The starting design was an antibody Fv, modelled against a mostly helical face of a SiaC family regulatory phosphoprotein domain-containing protein from Bacteroidota. All structures and outcomes here were computed, so they are plausible predictions that no experiment has checked.

Target: MEKHVIQEELKNCPGIVYYPDTNQLELVGRSIPENPELIFRRLDEWITLHFEKNKALNINIQLEYINSGSSKYLYEILKRLTGFGRSGNDVKMKWLYEEDDEAMLELGEHYRDTAGIPLQIEMIV

Starting design: VH: QVQLVQSGAEVKKPGASVKVSCKASGYTFTGSYIHWVRQAPGQGLEWMGYIYAGNGKIKYNEKFKGKATMTSDTSASTAYMELSSLRSDDTAVYYCARPGVPFVFALAYWGQGTTVTVSS VL: DIVMTQSPSTLSASVGDRVTITCKASQSIFNGLAWYQQKPGKAPKLLISDASNLESGVPSRFSGSGSGTEFTLTISSLQPDDFATYFCQQVSSSRITFGQGTKLEIK

Folding the sequences together gives this model.
Amino acid sequence: MEKHVIQEELKNCPGIVYYPDTNQLELVGRSIPENPELIFRRLDEWITLHFEKNKALNINIQLEYINSGSSKYLYEILKRLTGFGRSGNDVKMKWLYEEDDEAMLELGEHYRDTAGIPLQIEMIV
Amino acid sequence: QVQLVQSGAEVKKPGASVKVSCKASGYTFTGSYIHWVRQAPGQGLEWMGYIYAGNGKIKYNEKFKGKATMTSDTSASTAYMELSSLRSDDTAVYYCARPGVPFVFALAYWGQGTTVTVSS
Amino acid sequence: DIVMTQSPSTLSASVGDRVTITCKASQSIFNGLAWYQQKPGKAPKLLISDASNLESGVPSRFSGSGSGTEFTLTISSLQPDDFATYFCQQVSSSRITFGQGTKLEIK
């Protein structure tokens, strides 16, 4: 099945793509857009529609950088996904960080620790 | 409305200790970080560390490990910072501050500051 | 640690002037920069986050720009209330660092 592009990856905007064959949503790149609300509202709407028809989702998050404006919207997305998981859906969330990226590791740990978000935090090489 | 109210000014002799309090109101105390920032007379701002009130997680600036001890009391919605073995160069204003969202480090809310003077 | 260097250290200006304060990071911080205003005897006040986002209640004469390693705070027409010390802060790292400050004085 063909991938679904929710957000095209740009210099300052994360790529957000769903892969139906593996039931996998990927957030990649750099999130410092001028209007983060627009991007993350689009993702939120997709998540709503996805769980109307599906009971599972795998999400991988691999960001080079995310700013304050974006990070509050990502937090709300992750809390909402956690809610779907608590409602009986099979939701798996991975936070992928590069070996030397202590800041991204610590952000993943902050999300997990502050909101009880069940992130599987993994180093990539 | 978010408010951070700190304890009053302290005058101490070298070798003493001091415990500064920061009482929070207007938000869920256990849902946010409290940062401590110092400012020596005529100097800039220097980050000392944070405590997350929800689970007691602490990160210290290495410069202040062994000097500062951060704690919190969730039943009183109050964060504390204790300075031990005070020296004259610990003379400063000490602020507590909170980010606008729990894990964003831009510090939107500040206490009024507590002046600690260390003199013989 | 990421070193934040402000220039100038002191700036003298008159009411009505346009002023610019710069902040340089020792490595790229993307747009993870905040600006604070501090008046004598008062706590710092957050003005700008993410390099250019004006905080609620901050007058529109304040603006921020820049990305990567170089950033500016601009006050388009100085008011008497604007004479203060200004600090930048990087927020791209969990270890917070501040610039040394720029004191804006009346000429």

HC and LC mark the binder's heavy and light chains, each numbered sequentially rather than by an antibody scheme. In CDR-H3, HC F103 lay among target S71, Y75, L107, H110 and Y111. HC Y33 hydrogen-bonded to target H110, and HC K59 formed a salt bridge with target E106. LC F30, N31 and D50 lined the target stretch from E64 to G69. Each variant was made from and compared with the best design so far, called the parent sequence.

The first variant combined HC F103L, LC F30Y and LC D50S, and predicted affinity fell sharply. No reliable pose emerged. Leucine shrank the central CDR-H3 side chain, tyrosine added a hydroxyl near target E64, and serine replaced a CDR-L2 aspartate that had hydrogen-bonded to target S68 and the backbone of S68 and G69. Their separate effects could not be told apart.

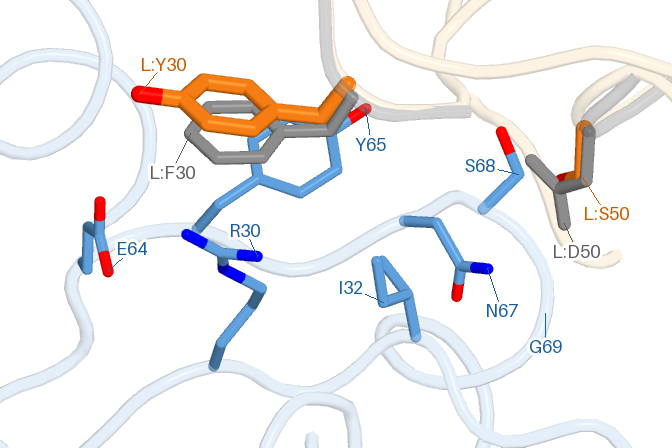
LC F30Y and D50S overlaid on the parent pose near target E64, Y65 and S68, with old side chains gray, new ones orange and target residues blue. In every panel, a dashed line is a polar contact in that particular model; the text counts only contacts that most of the models share.

HC K59N, in CDR-H2, had a strongly negative predicted effect. The lysine had paired with target E106, and with neutral asparagine the binder could not be placed with confidence. Positive charge probably matters beside this acidic part of the helix.

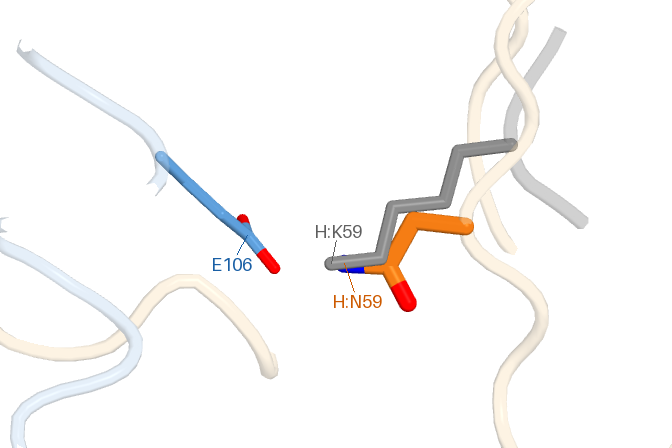
HC K59N beside target E106.

LC G32L, in CDR-L1, gave a poorer predicted binder. Glycine had only grazed target Y65, and the variant's pose was uncertain. There may have been too little room for leucine.

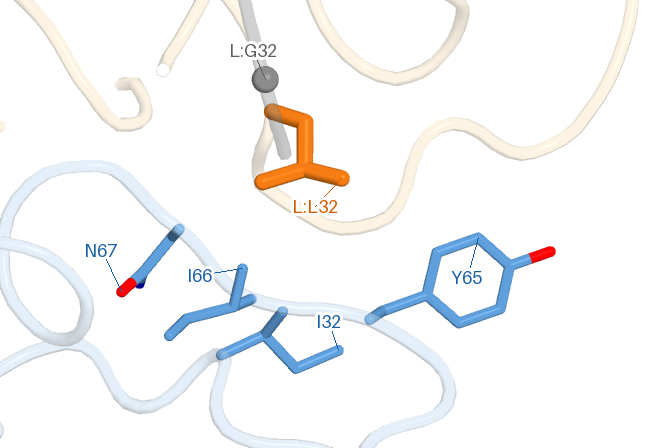
LC G32L with target I32, Y65, I66 and N67.

With HC V101F, in CDR-H3, predicted affinity rose. Valine had rested against target K72, whereas phenylalanine also reached Y75, and HC F105 gained contact with target H110. The larger ring plausibly covered more nonpolar surface on the helix. This variant became the parent sequence.

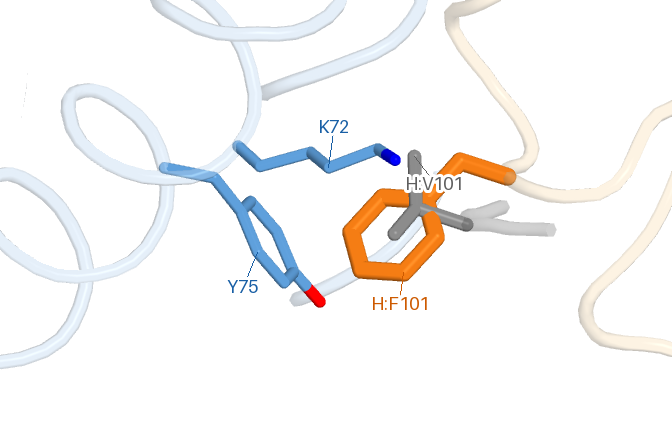
HC V101F beside target K72 and Y75.

HC F101Q, LC F30D and LC N31H together underperformed badly in silico, leaving no dependable pose. HC F101 had lain against target K72 and Y75, LC F30 against target R30, E64 and Y65, and LC N31 against target I32 and N67. Trading two rings for polar groups may have cost packing, and the aspartate may have repelled target E64.

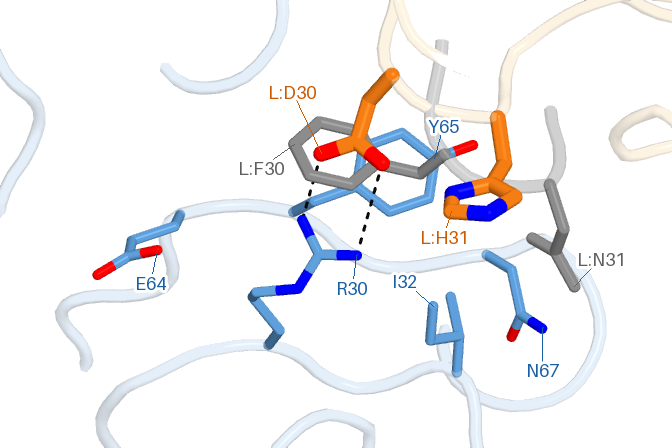
LC F30D and N31H with target R30, I32, E64, Y65 and N67.

LC R95G, in CDR-L3, made a much poorer predicted binder, with no settled pose. The arginine's marginal contact with target E102 does not explain so large a loss. Longer-range attraction or loop stiffness may have been involved.

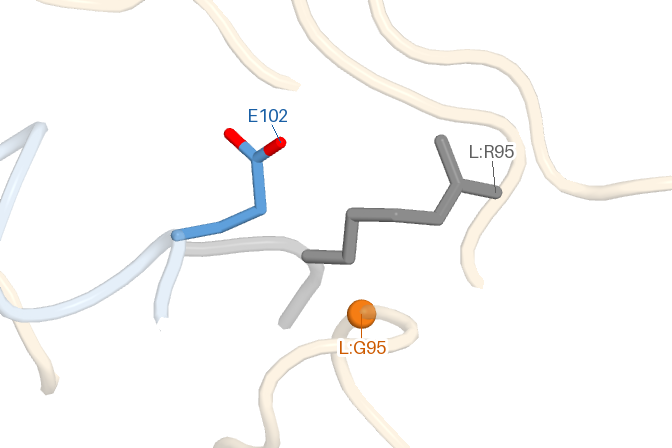
LC R95G near target E102.

For HC Y33Q, HC F101Y and LC N31F, the predicted effect was strongly negative. The mutations removed the CDR-H1 ring on target H110, added a hydroxyl near target K72 and Y75, and put bulk beside target I32 and N67. The pose was unreliable, and no single mutation could be blamed.

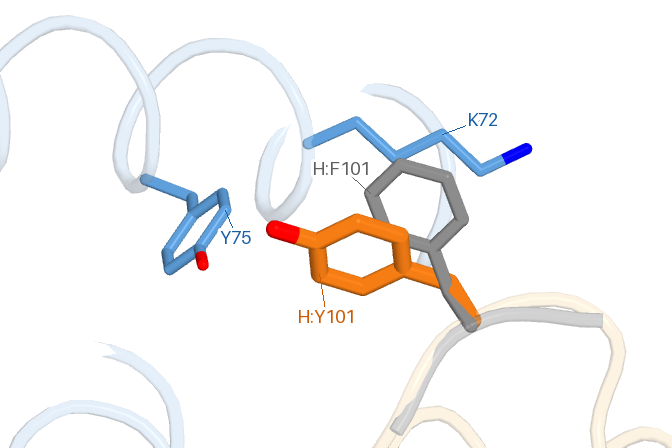
HC F101Y overlaid on the parent pose beside target K72 and Y75.

Pairing HC Y33D with LC S49A made predicted affinity fall steeply, and the complex could not be modelled confidently. The tyrosine had both packed against and hydrogen-bonded to target H110, while the framework serine had merely brushed target S68. Loss of the ring seemed the likelier cause, though it was not isolated.

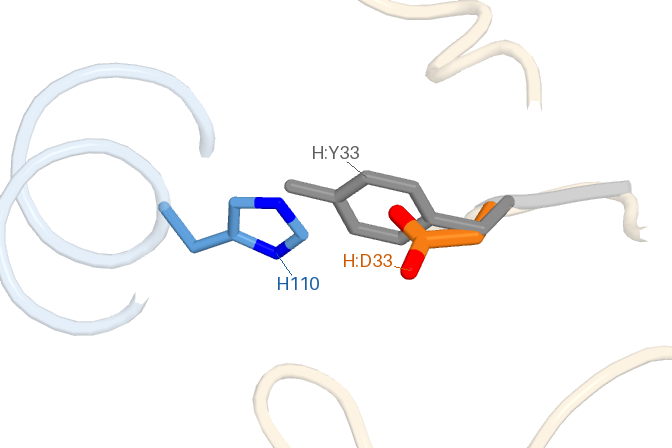
HC Y33D beside target H110.

HC Y33L with LC F30Y underperformed in silico. HC L33 lost the hold on target H110 and found no stable replacement. LC Y30 kept target R30 and Y65, reached I32 and hydrogen-bonded to E64. The heavy-chain loss apparently outweighed these new contacts.

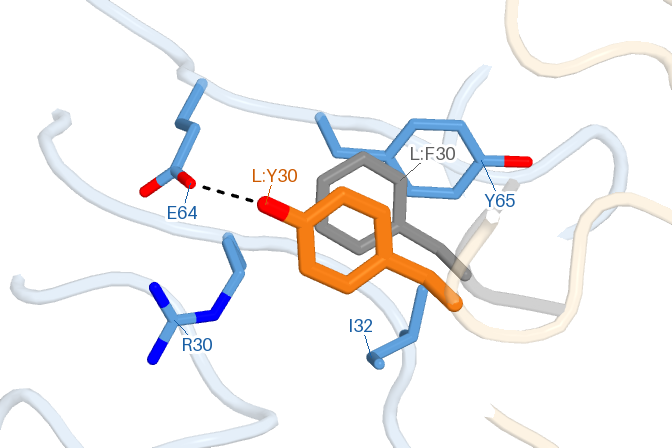
LC F30Y with target R30, I32, E64 and Y65.

The variant carrying HC Y33I, HC K57S and LC D50Y was a far poorer predicted binder and had no trustworthy pose. It gave up the ring on target H110, a CDR-H2 salt bridge to target E109, and the carboxylate that engaged target S68 and G69. Any of these losses could have contributed.

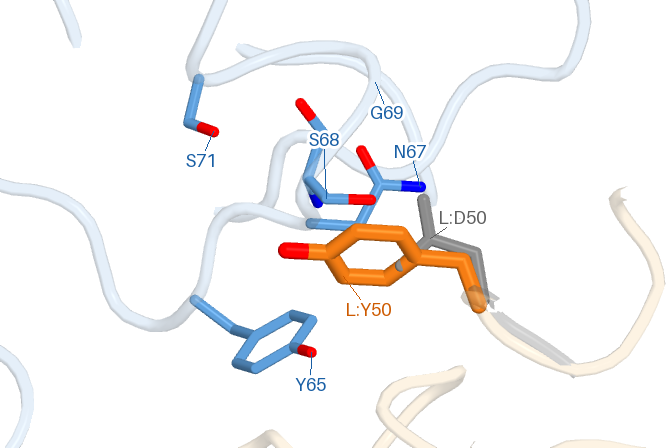
LC D50Y overlaid on the parent pose near target N67, S68 and G69.

LC S94Y, in CDR-L3, left predicted affinity about level. Serine's hydrogen bond to target E106 gave way to packing against A103, E106, L107 and H110. Salt bridges formed from HC K57 to target D113 and from LC R95 to target E102, but HC F105 left target H110. Gains and losses seemed to cancel, and the mutation was not kept.

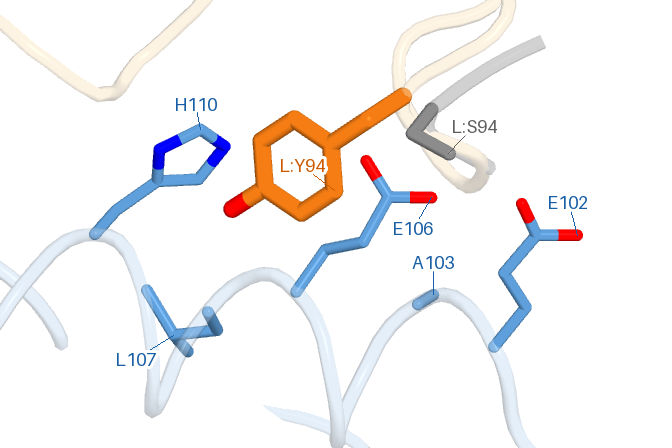
LC S94Y with target E102, A103, E106, L107 and H110.

LC F30Y alone outperformed the parent sequence in silico and was carried forward. The ring kept its packing and added target I32, while the hydroxyl offered target E64 a hydrogen-bond donor. Elsewhere, HC K57 paired with target D113, the LC G32 backbone hydrogen-bonded to target Y65, and LC S94 did so to target E102. Since the same parent had worsened when HC Y33L accompanied this mutation, that loss pointed to the leucine.

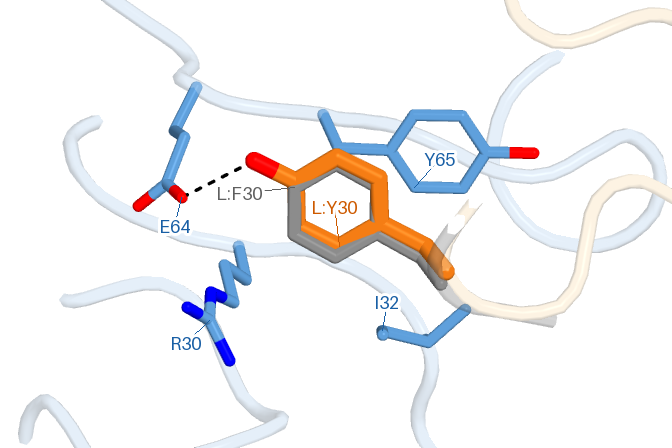
LC F30Y beside target R30, I32, E64 and Y65.

HC Y50S, LC G32F and LC S94Y had a large negative predicted effect, with no clear pose. HC Y50 had lightly touched target E106 and H110, and LC S94 had contacted target E102 and E106. Because LC S94Y had been tolerated earlier and LC G32L had not, crowding at LC position 32, next to target Y65, was a reasonable suspicion.

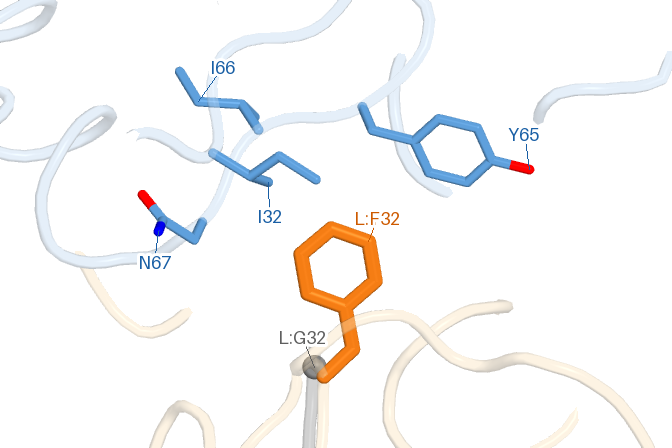
LC G32F with target I32, Y65, I66 and N67.

HC F105R with LC N31D gave a better predicted binder, and both entered the parent sequence. HC F105 had leaned on target H110, whereas arginine formed a salt bridge with E106 and a hydrogen bond to the A103 backbone. LC D31 kept target I32 and added packing and a hydrogen bond with N67. HC Y50 engaged target E106 as HC K59 released it, HC F103 reached target K72, and HC Y52 left target T114. Arginine plausibly suited the acidic helix, but neither mutation was tested alone.

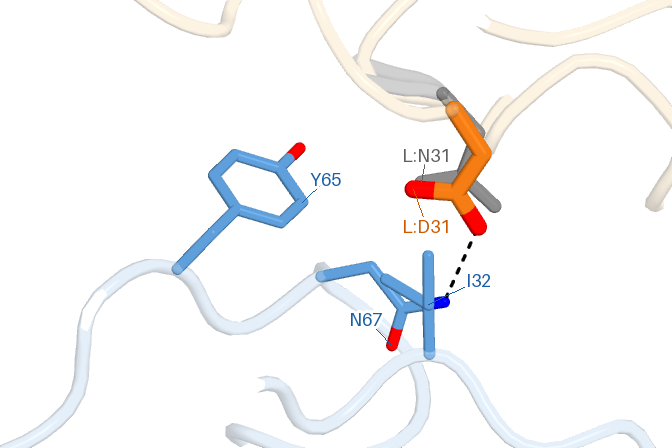
LC N31D with target I32, Y65 and N67.

The predicted effect of HC G31F, HC S32Y and LC S92K was positive, and all three were kept. Where glycine had made no lasting contact, HC F31 packed against target T114 and made a backbone hydrogen bond to H110. HC position 32 had no steady contact before or after. LC K92 rested on target Y65, which serine had only skimmed. HC Y52 engaged target H110 and T114, and HC K59 regained target E106, while HC Y33 lost its hydrogen bond and HC F103 left target S71 and K72. Added packing at both ends of the site may explain the gain.

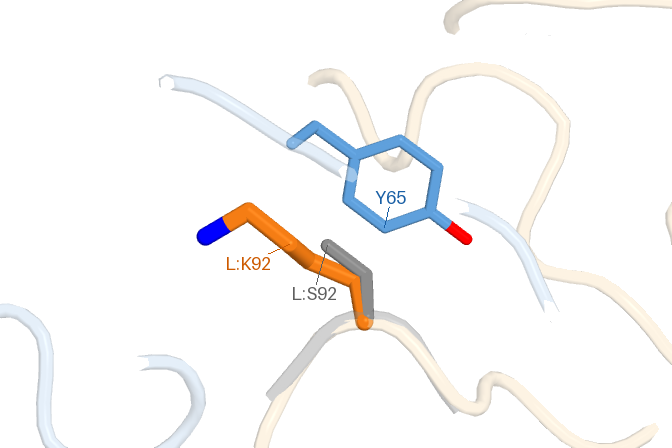
LC S92K beside target Y65.

With HC Y33H and HC P102L, predicted affinity fell. Histidine scarcely reached target H110, against which tyrosine had packed. In CDR-H3, leucine kept the backbone hydrogen bond to target H110 and added Y75 and T114. HC K57 gained a salt bridge to target E106, but HC F103 lost target T114. The smaller ring, the loss of proline's rigidity, or both could have been responsible.

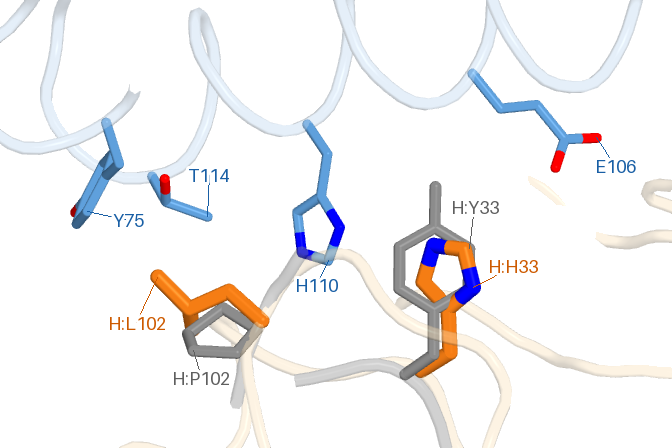
HC Y33H and P102L with target Y75, E106, H110 and T114.

HC Y33F performed about as well as the parent sequence in silico and was not adopted. Both rings packed against target H110, suggesting that in this background the ring mattered and the hydroxyl was dispensable.

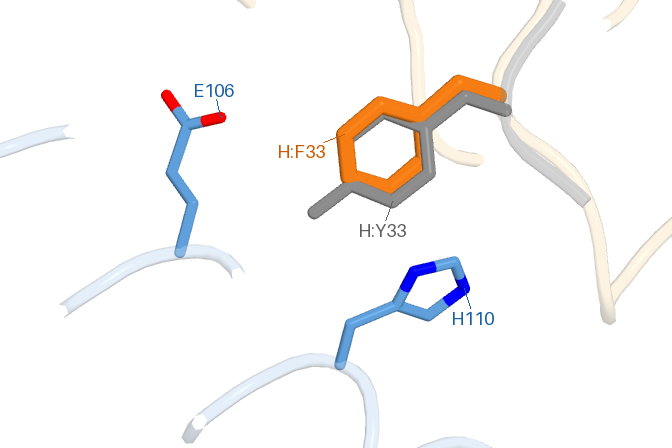
HC Y33F near target E106 and H110.

The best design overall carried HC G31F, S32Y, V101F and F105R with LC F30Y, N31D and S92K. It was a far better predicted binder than the start, with a confidently modelled interface.

Final design: VH: QVQLVQSGAEVKKPGASVKVSCKASGYTFTFYYIHWVRQAPGQGLEWMGYIYAGNGKIKYNEKFKGKATMTSDTSASTAYMELSSLRSDDTAVYYCARPGFPFVRALAYWGQGTTVTVSS VL: DIVMTQSPSTLSASVGDRVTITCKASQSIYDGLAWYQQKPGKAPKLLISDASNLESGVPSRFSGSGSGTEFTLTISSLQPDDFATYFCQQVKSSRITFGQGTKLEIK

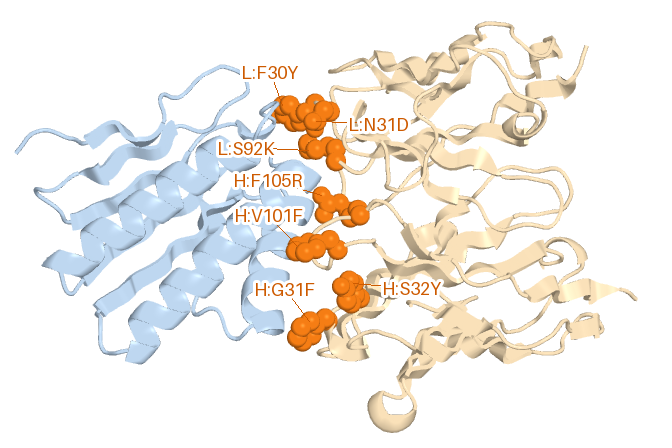
The final complex, with the target pale blue, the binder pale orange and side chains that differ from the start as orange spheres.

Against this target, the predictions favored aromatic cover over the helices: phenylalanine at HC 101 by target K72, phenylalanine at HC 103 among target Y75, L107, H110, Y111 and T114, and tyrosine or phenylalanine at HC 33 on target H110. They favored positive charge facing target E102, E106 and E109, most clearly HC K59, and retention of LC R95. Along target E64 to G69, they favored tyrosine at LC 30 for packing and hydrogen bonding, glycine at LC 32, and hydrogen-bonding aspartates at LC 31 and 50. Support for those aspartates and for HC F103, as for HC F31, HC R105 and LC K92, came only from contacts and combined mutations. The changes to avoid were bulk at LC 32, loss of charge at HC 59 or LC 95, and small or non-aromatic side chains at HC 33.